The binder covered a surface of Daphnia glutathione transferase made largely of loops, with aromatic side chains contributed by neighbouring helices and strands and the end of the chain lying along one edge. All structures and binding outcomes described here were computed, not measured.

Target sequence: MSTRRRNEYKLHYFNMKGRGELARLIMAYAKVPYEDIRYGMTDWPQQKAKMPNGQVPVLEWKGQFLTESLAIARFLARRHNLAGTDDWQWAKIDAVNDHIGNTFNDVRPVFYAGDDEEKKKEAIDNFFKNSVDPLLKSLDKHLEDNGADYIIGNQCTLADLALFNFYDFITGAFGADRVPKCQHVAALHARIGQVPAIAAWMEKRPVTSM

Starting sequence of the 67-residue minibinder: MTDDERIREALETAEFNGGAGDSKENVREFLDRVERRFERRLREGKTSEETVEKVRRVIRELYKELD

Structure prediction before any mutation:
Amino acid sequence: MSTRRRNEYKLHYFNMKGRGELARLIMAYAKVPYEDIRYGMTDWPQQKAKMPNGQVPVLEWKGQFLTESLAIARFLARRHNLAGTDDWQWAKIDAVNDHIGNTFNDVRPVFYAGDDEEKKKEAIDNFFKNSVDPLLKSLDKHLEDNGADYIIGNQCTLADLALFNFYDFITGAFGADRVPKCQHVAALHARIGQVPAIAAWMEKRPVTSM
Amino acid sequence: MTDDERIREALETAEFNGGAGDSKENVREFLDRVERRFERRLREGKTSEETVEKVRRVIRELYKELD
């Protein structure tokens, strides 16, 4: 992709998908040029003090900083035609995005288990049983009941990109065999992955485990 | 990706997921813990000398970058 166009945004995050990837997927889908700034473990300590709360992700827009990964996602979605067609659709899109974000947060005990294999297995089992399975089964039933190609309305929104990002995360981190068989969610993930701008981003993005 | 690059990426991912270090000293402490873990795993027969040498090499390089 040419870098001759002016970048509207800078995204500050670690060299990983983590909590920065949804913003990257939104900007890829919307074909919005941005600077993808990725900090490594040896240069982050020097950069931490420059961030508003000493944390990333941070979106830089017009020289101003916006913090919080979900707020960044909502801001980008509203600016780039991913927020539905009316206020009620937006409210539903926002609710789905929050539910997915809360589910992402529930992974933390898996990381906090360290190298205690029994704790880690229990944490993974609890994560899927209590958080992943209910979320995916609820979304799958919603898609089925409405005969819908997208979670909210008849076009791609933040909700669909958030689901794509989350589904990509859990299959990559835990293996496809672990993910509940939700045919409509899986089909939605496949459809979003086939959008040319998303497919291009998925191919060119740095390879990271998380 | 070379083995050293894979090891470096894994260390960075683990450090960031456990809470990104707020100082070079915290990053050094993390690297020290990793080295001790691999030395322990070697003594326990759970890894090889070759693997530990690769981890040490990557840790030395990261230490140099922190200076």
């Amino acid at each position: 992709m040419s870098t001759r166009r002016r970048n509207e945004y800078k995204l500050h995050y670690f060299n990983m998908k983590g909590r920065g990837e949804l913003a990257r997927l939104i900007m890829a889908y919307a074909k919005v040029p941005y600077e993808d700034i990725r900090y490594g473990m040896t240069d982050w300590p020097q950069q931490k003090a420059k961030m508003p709360n000493g944390q990333v992700p941070v979106l830089e827009w017009k020289g101003q900083f916006l913090t919080e990964s979900l707020a960044i996602a909502r801001f980008l979605a509203r600016r780039h035609n991913l927020a539905g067609t009316d206020d009620w659709q937006w409210a539903k899109i926002d609710a789905v995005n929050d539910h997915i974000g809360n589910t992402f947060n529930d992974v933390r005990p898996v990381f906090y288990a360290g190298d205690d294999e029994e704790k880690k297995k229990e944490a993974i089992d609890n994560f899927f049983k209590n958080s992943v399975d209910p979320l995916l089964k609820s979304l799958d039933k919603h898609l089925e009941d409405n005969g819908a190609d997208y979670i909210i309305g008849n076009q791609c929104t933040l909700a669909d990109l958030a689901l794509f990002n989350f589904y990509d995360f859990i299959t990559g981190a835990f293996g496809a065999d672990r993910v509940p068989k939700c045919q409509h969610v899986a089909a939605l993930h496949a459809r979003i992955g086939q959008v040319p701008a998303i497919a291009a981003w998925m191919e060119k993005r740095p390879v990271t485990s998380m | 990706m070379t083995d050293d690059e894979r090891i470096r990426e894994a260390l960075e991912t683990a450090e960031f997921n456990g809470g990104a270090g707020d100082s070079k000293e915290n990053v050094r402490e993390f690297l020290d813990r990793v080295e001790r873990r691999f030395e322990r795993r070697l003594r326990e027969g759970k890894t090889s000398e070759e693997t530990v040498e690769k981890v040490r090499r990557v840790i030395r390089e990261l230490y140099k970058e922190l200076d």

The binder's three helices converged on target Met41, which touched binder Glu12, Glu15, Phe16, Phe30, Leu31 and Leu62. The first helix also ran past target Thr208 to Met210, while the third rested on target Thr42. Each trial made one substitution in the best design so far, called the incumbent, and was judged against it.

## Trial 1: Glu15

With glutamate 15 to phenylalanine, predicted binding improved on the starting design. Both side chains lay against target Met41 from the first helix, but an aromatic ring probably suited the nonpolar methionine better than a carboxylate. Binder Val27 also gained contact with Met41, binder Lys24 shifted from target Gln46 to Pro45, and binder Ala20 left target Phe14. The variant became the incumbent.

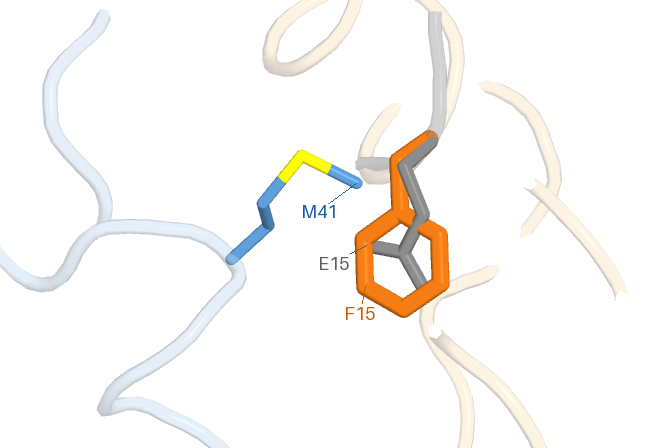
Glutamate 15 to phenylalanine beside target Met41, with the old side chain in gray, the new in orange and the target residue in blue. Here and below, any dashes link polar atoms that lie close in one sampled model; the text follows the consensus of the predictions, so the two can differ.

## Trial 2: Phe16

As long as it carried phenylalanine 16 to leucine, the binder was predicted to underperform the incumbent. The ring had reached from the first helix to target Phe14, Met16, Gly40, Met41 and Trp44. Leucine missed Gly40 and Met41, apparently underfilling this pocket, and a salt bridge between binder Asp22 and target Lys48 also disappeared. Phe16 was kept.

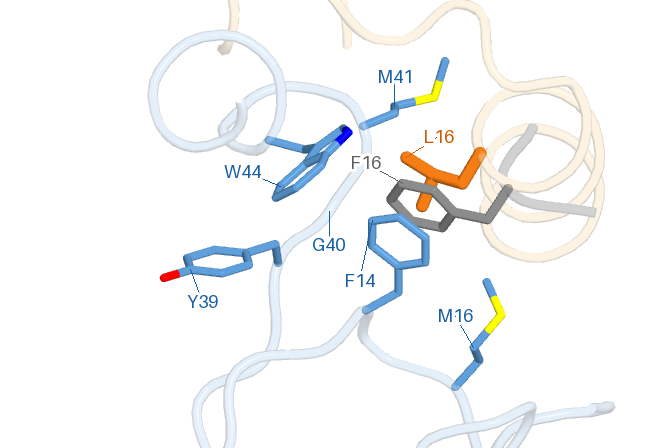
Phenylalanine 16 to leucine among target Phe14, Met16, Gly40, Met41 and Trp44.

## Trial 3: Asn17

The modelled engagement of the asparagine 17 to phenylalanine variant faded. Asparagine, on the first helix, had touched target Phe111, and the ring added target Met16 and Met210. These extra contacts did not explain the decline, and the substitution was dropped.

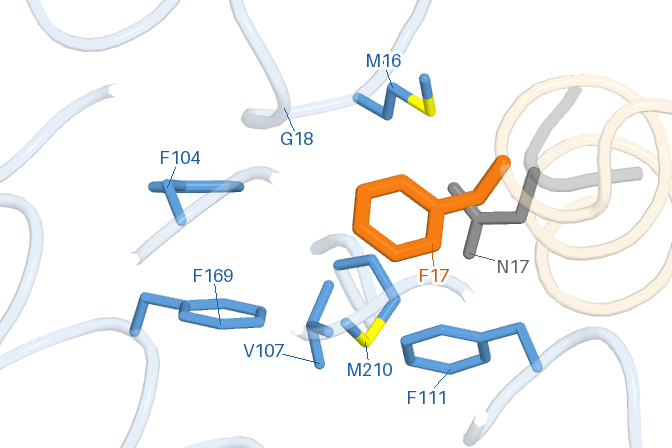
Asparagine 17 to phenylalanine near target Met16, Phe111 and Met210.

## Trial 4: Arg8

Changing arginine 8 to asparagine rendered the binder far less adherent in the prediction. Arginine had only grazed target Thr42, and the variant could not be placed reliably, so contacts offered no explanation. Asparagine, a poor helix former, may have unsettled the first helix. Arg8 stayed.

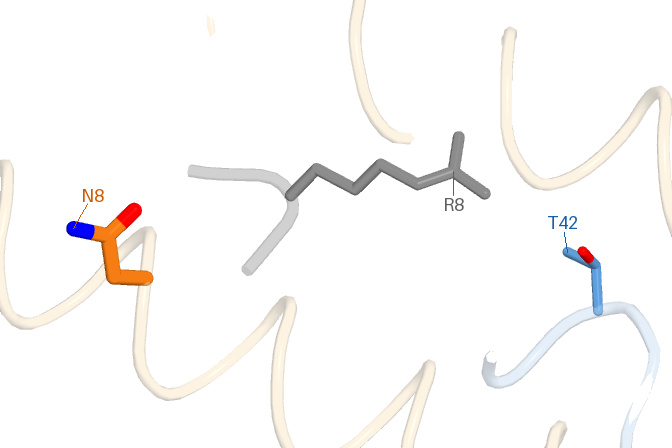
Arginine 8 to asparagine near target Thr42, with the variant laid onto the earlier design's pose.

## Trial 5: Asn17

For asparagine 17 to leucine, predicted binding was essentially unchanged. Leucine preserved the contact with target Phe111 and added one with target Met16, but the extra nonpolar surface brought no evident benefit. The incumbent stood.

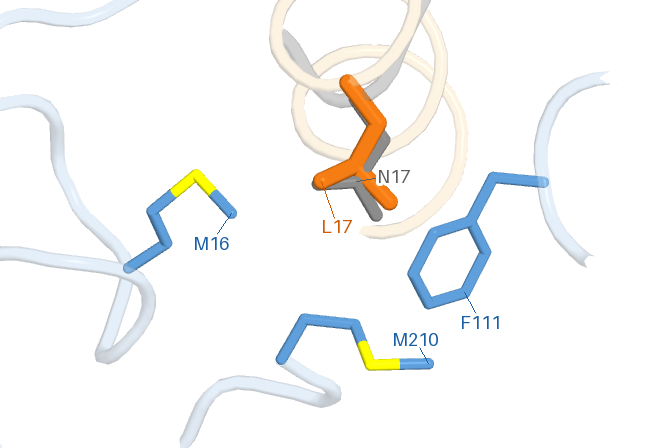
Asparagine 17 to leucine beside target Met16, Phe111 and Met210.

## Trial 6: Lys24

With lysine 24 to leucine in place, the binder was expected to fall short of the incumbent. Both residues met target Pro45 from the second helix, which left the loss unexplained by contacts. Lysine was retained.

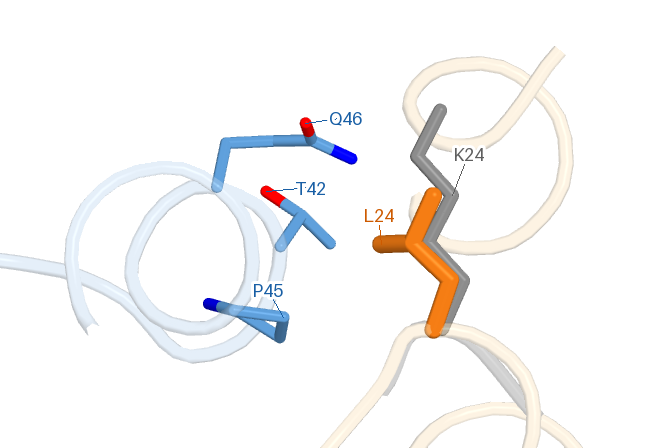
Lysine 24 to leucine near target Thr42, Pro45 and Gln46.

## Trial 7: Leu62

The leucine 62 to tyrosine variant was predicted to engage the target more weakly. This third-helix position still touched target Met41 and Thr42, but binder Leu31 lost Met41 and binder Lys24 lost target Pro45. The larger ring may have displaced the second helix, and it was not carried forward.

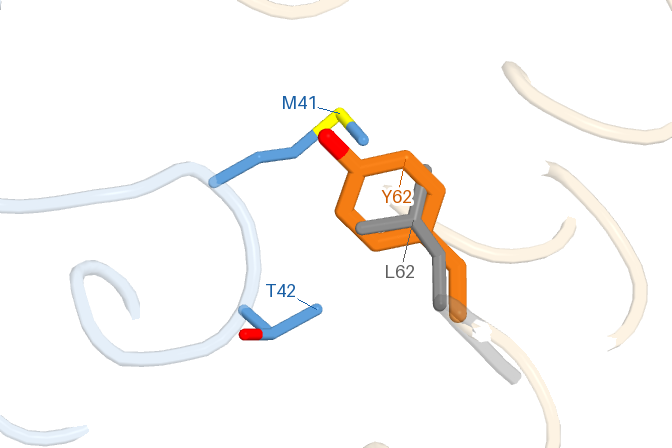
Leucine 62 to tyrosine beside target Met41 and Thr42.

## Trial 8: Ser23

Changing serine 23 to phenylalanine greatly loosened the binder's predicted hold. Serine, in the loop between the first two helices, had scarcely reached target Pro45, whereas the ring lay against target Lys48, Gly54 and Gln55. Binder Met1, Asp22 and Lys24 each lost a contact, suggesting that accommodating the ring disturbed the fit elsewhere. Ser23 remained.

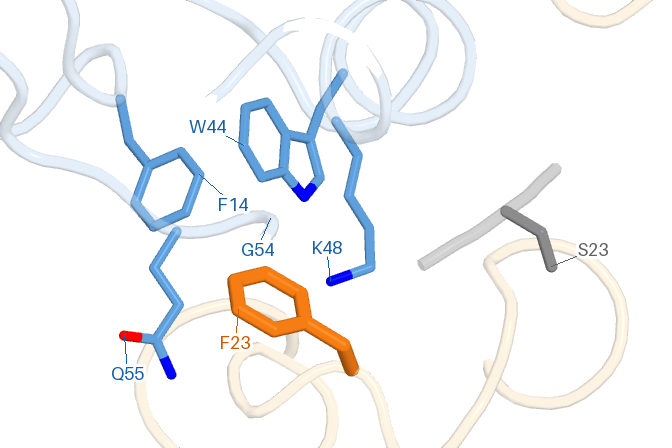
Serine 23 to phenylalanine near target Lys48, Gly54 and Gln55, with the old binder laid onto the new pose.

## Trial 9: Glu9

For glutamate 9 to glutamine, computed binding improved relative to the incumbent. From the first helix, both residues touched target Thr208 and hydrogen-bonded to the backbone and side chain of target Ser209. Glutamine gave up some packing against Ser209 but added a hydrogen bond to the backbone of target Asn15. Its amide can donate a hydrogen bond, unlike a carboxylate, which plausibly accounted for the gain. Gln9 joined Phe15 in the incumbent.

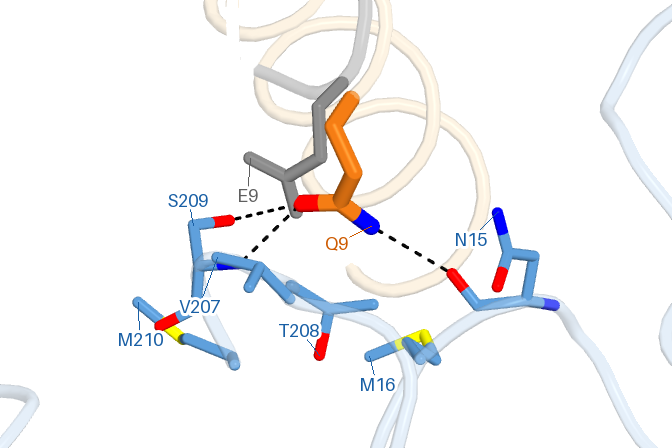
Glutamate 9 to glutamine among target Asn15, Thr208 and Ser209.

## Trial 10: Glu12

As long as glutamate 12 to lysine was included, the binder was predicted to trail far behind the incumbent. Glutamate, on the first helix, had rested on target Gly40 and Met41 and hydrogen-bonded to the latter's backbone. Lysine bonded instead to the backbone of target Asn15, while binder Gln9 lost its own bond there and its contact with target Thr208. The charge reversal thus seemed to disrupt two attachments at once, and it was rejected.

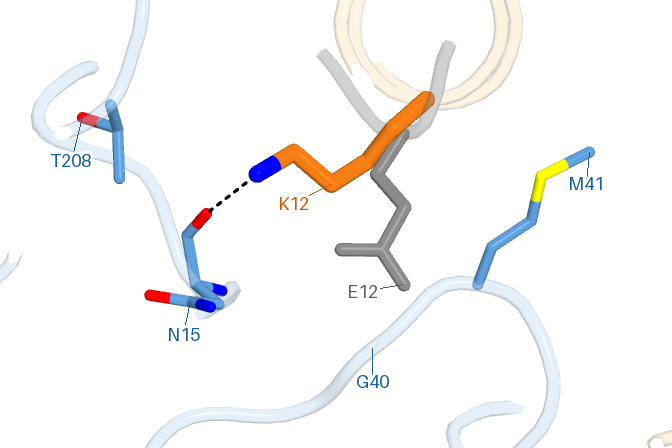
Glutamate 12 to lysine near target Asn15, Gly40, Met41 and Thr208.

## Trial 11: Phe15

Predicted engagement declined in the phenylalanine 15 to tryptophan variant. Tryptophan still covered target Met41, but binder Phe16 lost target Trp44, and binder Arg40 lost a salt bridge to target Asp115. The bulkier ring may have shifted the binder's seating. Phe15 was kept.

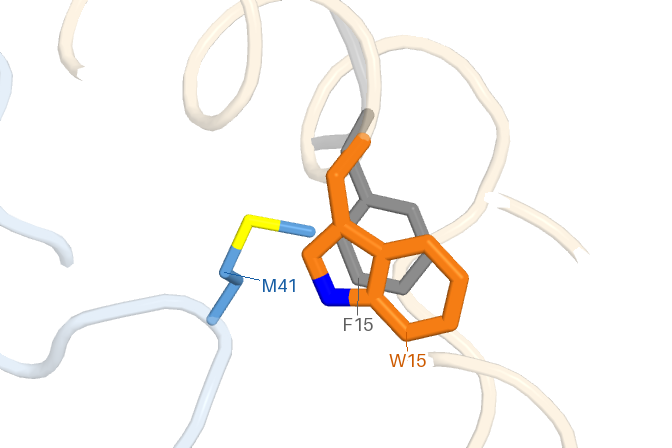
Phenylalanine 15 to tryptophan beside target Met41.

## Trial 12: Asp22

Changing aspartate 22 to threonine made the modelled binder cling more firmly. Aspartate had leaned on target Lys48 from the loop after the first helix. Threonine instead packed against target Trp44 and hydrogen-bonded to it, a dual role that probably suited its methyl and hydroxyl groups. Thr22 was carried forward with Gln9 and Phe15.

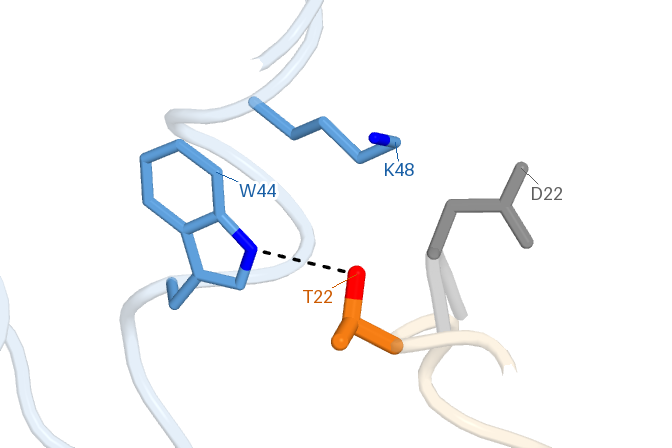
Aspartate 22 to threonine near target Trp44 and Lys48.

## Trial 13: Glu12

With glutamate 12 to aspartate, predicted binding stayed about level with the incumbent. The shorter acid still touched target Gly40 and bonded to the backbone of target Met41, although its packing on Met41 lapsed, as did that of binder Phe16 on target Met16. Set beside the lysine result, this suggested that the carboxylate's hydrogen bond mattered more than side-chain length. Glu12 remained.

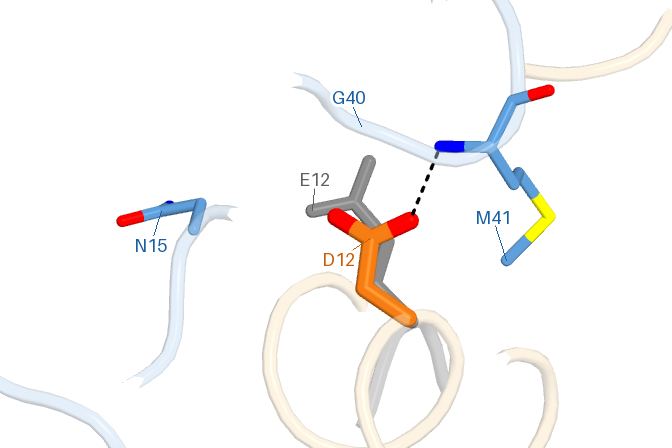
Glutamate 12 to aspartate beside target Asn15, Gly40 and Met41.

## Trial 14: Gly19

A binder carrying glycine 19 to tyrosine was expected to underperform the incumbent. Glycine had only brushed target Tyr112, and tyrosine found no stable partner. The binder's loop may have depended on glycine's backbone freedom. The substitution was discarded.

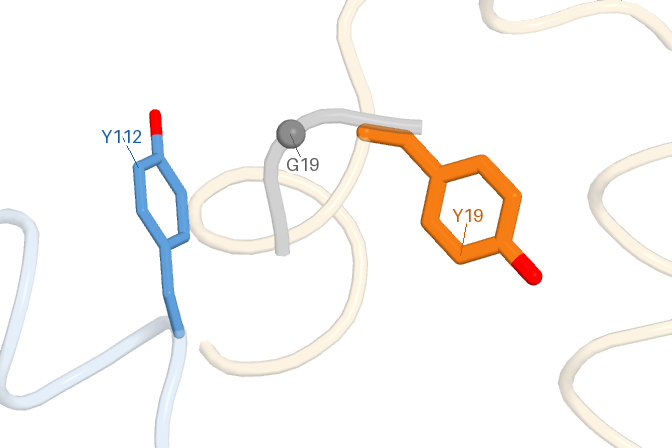
Glycine 19 to tyrosine near target Tyr112.

## Trial 15: Asn17

Modelled engagement fell sharply when asparagine 17 to phenylalanine was tried alongside Gln9 and Thr22. This time the ring touched only target Met210, forfeiting asparagine's contact with target Phe111. That loss may explain why the penalty was larger than in trial 3. Asn17 was retained.

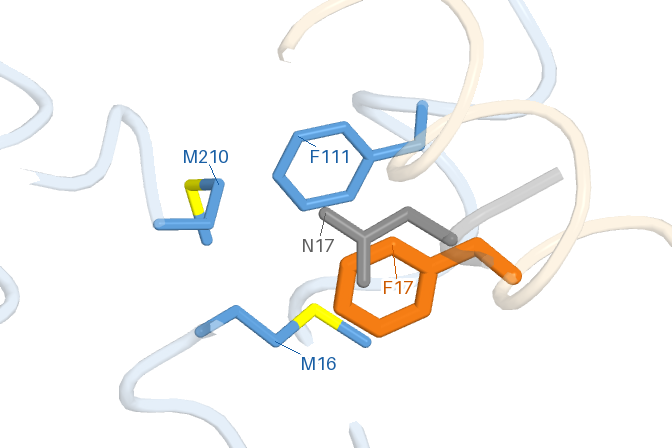
Asparagine 17 to phenylalanine among target Met16, Phe111 and Met210.

## Trial 16: Leu31

Changing leucine 31 to tryptophan left the binder with a far weaker predicted grip. This second-helix position kept its contact with target Met41 and added Thr42, and binder Leu11 also reached Met41. However, binder Gln9 lost its bond to target Asn15, and binder Met1 and Glu12 parted from target Val207 and Gly40, respectively. The indole may have pushed the first helix out of position. Leu31 stayed.

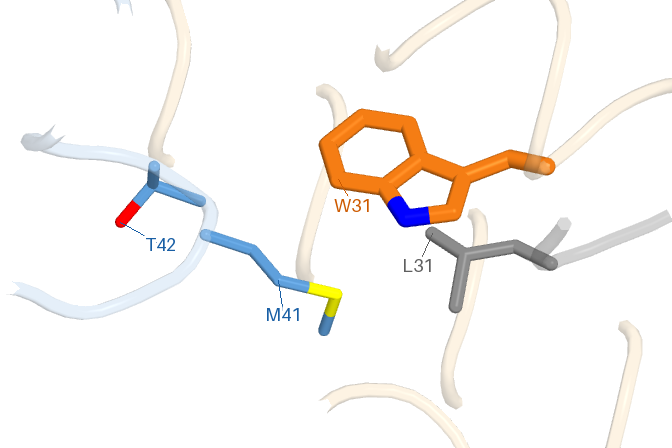
Leucine 31 to tryptophan beside target Met41 and Thr42.

## Trial 17: Phe16

For phenylalanine 16 to tryptophan, predicted binding weakened greatly. Tryptophan met the same five target residues, while binder Leu31 lost target Met41. Crowding was a possible cause, although the contacts alone hardly explained so large a fall. The incumbent was unchanged.

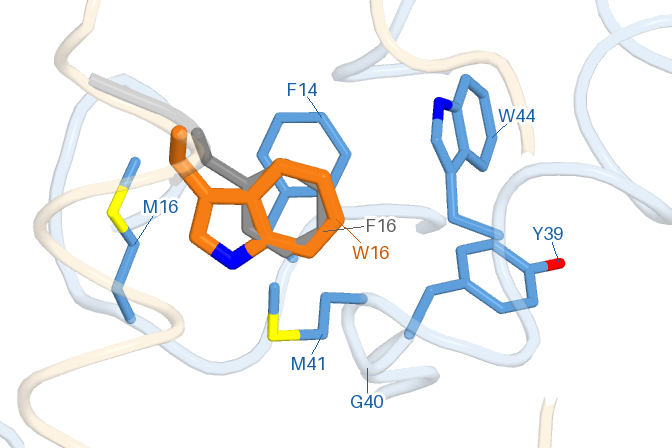
Phenylalanine 16 to tryptophan among target Phe14, Met16, Gly40, Met41 and Trp44.

## Trial 18: Ser23

With serine 23 to aspartate included, the binder was predicted to lag behind the incumbent. Neither residue made more than glancing contact with target Pro45, but the salt bridge from binder Arg37 to target Asp115 disappeared. As with phenylalanine here, the harm appeared indirect. Serine was kept.

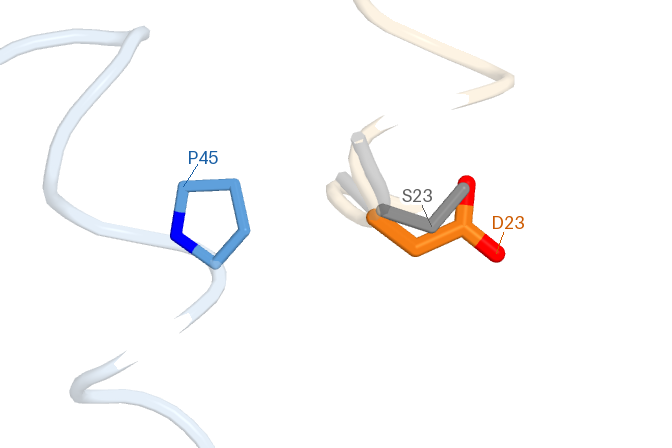
Serine 23 to aspartate near target Pro45.

## The resulting design

The best design overall combined glutamate 9 to glutamine, glutamate 15 to phenylalanine and aspartate 22 to threonine. It was predicted to bind far better than the starting design, and its interface was modelled with confidence.

Final sequence: MTDDERIRQALETAFFNGGAGTSKENVREFLDRVERRFERRLREGKTSEETVEKVRRVIRELYKELD

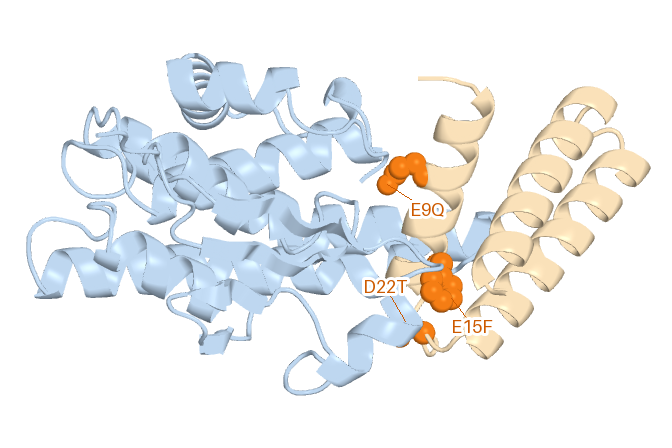
The whole final complex, with the target in pale blue, the binder in pale orange and the side chains that differ from the start as orange spheres.

The predictions favored a close nonpolar enclosure of target Met41, formed by binder Phe15, Phe16, Val27, Phe30, Leu31 and Leu62. Size mattered within it. Phenylalanine outperformed glutamate and tryptophan at position 15, and both leucine and tryptophan at position 16, while leucine did better than the larger aromatics tried at positions 31 and 62.

Around this centre, they favored polar groups matched to particular partners: an amide at binder position 9 linking target Asn15 and Ser209, an acid of either length at position 12 for the backbone of target Met41, and threonine at position 22 against target Trp44. Binder Thr13, Arg37 and Glu65 made further polar contacts with target Ser209, Asp115 and Thr42, respectively, but were never varied.

On the binder, the predictions argued against lysine at position 12, phenylalanine at position 17 (where leucine was tolerated), aromatic rings at loop positions 19 and 23, and aspartate at 23. Arg8 and Lys24 also did better than their replacements despite modest contact with the target. Bulky residues that reached new target residues repeatedly lowered predicted binding, often at the cost of contacts already in place.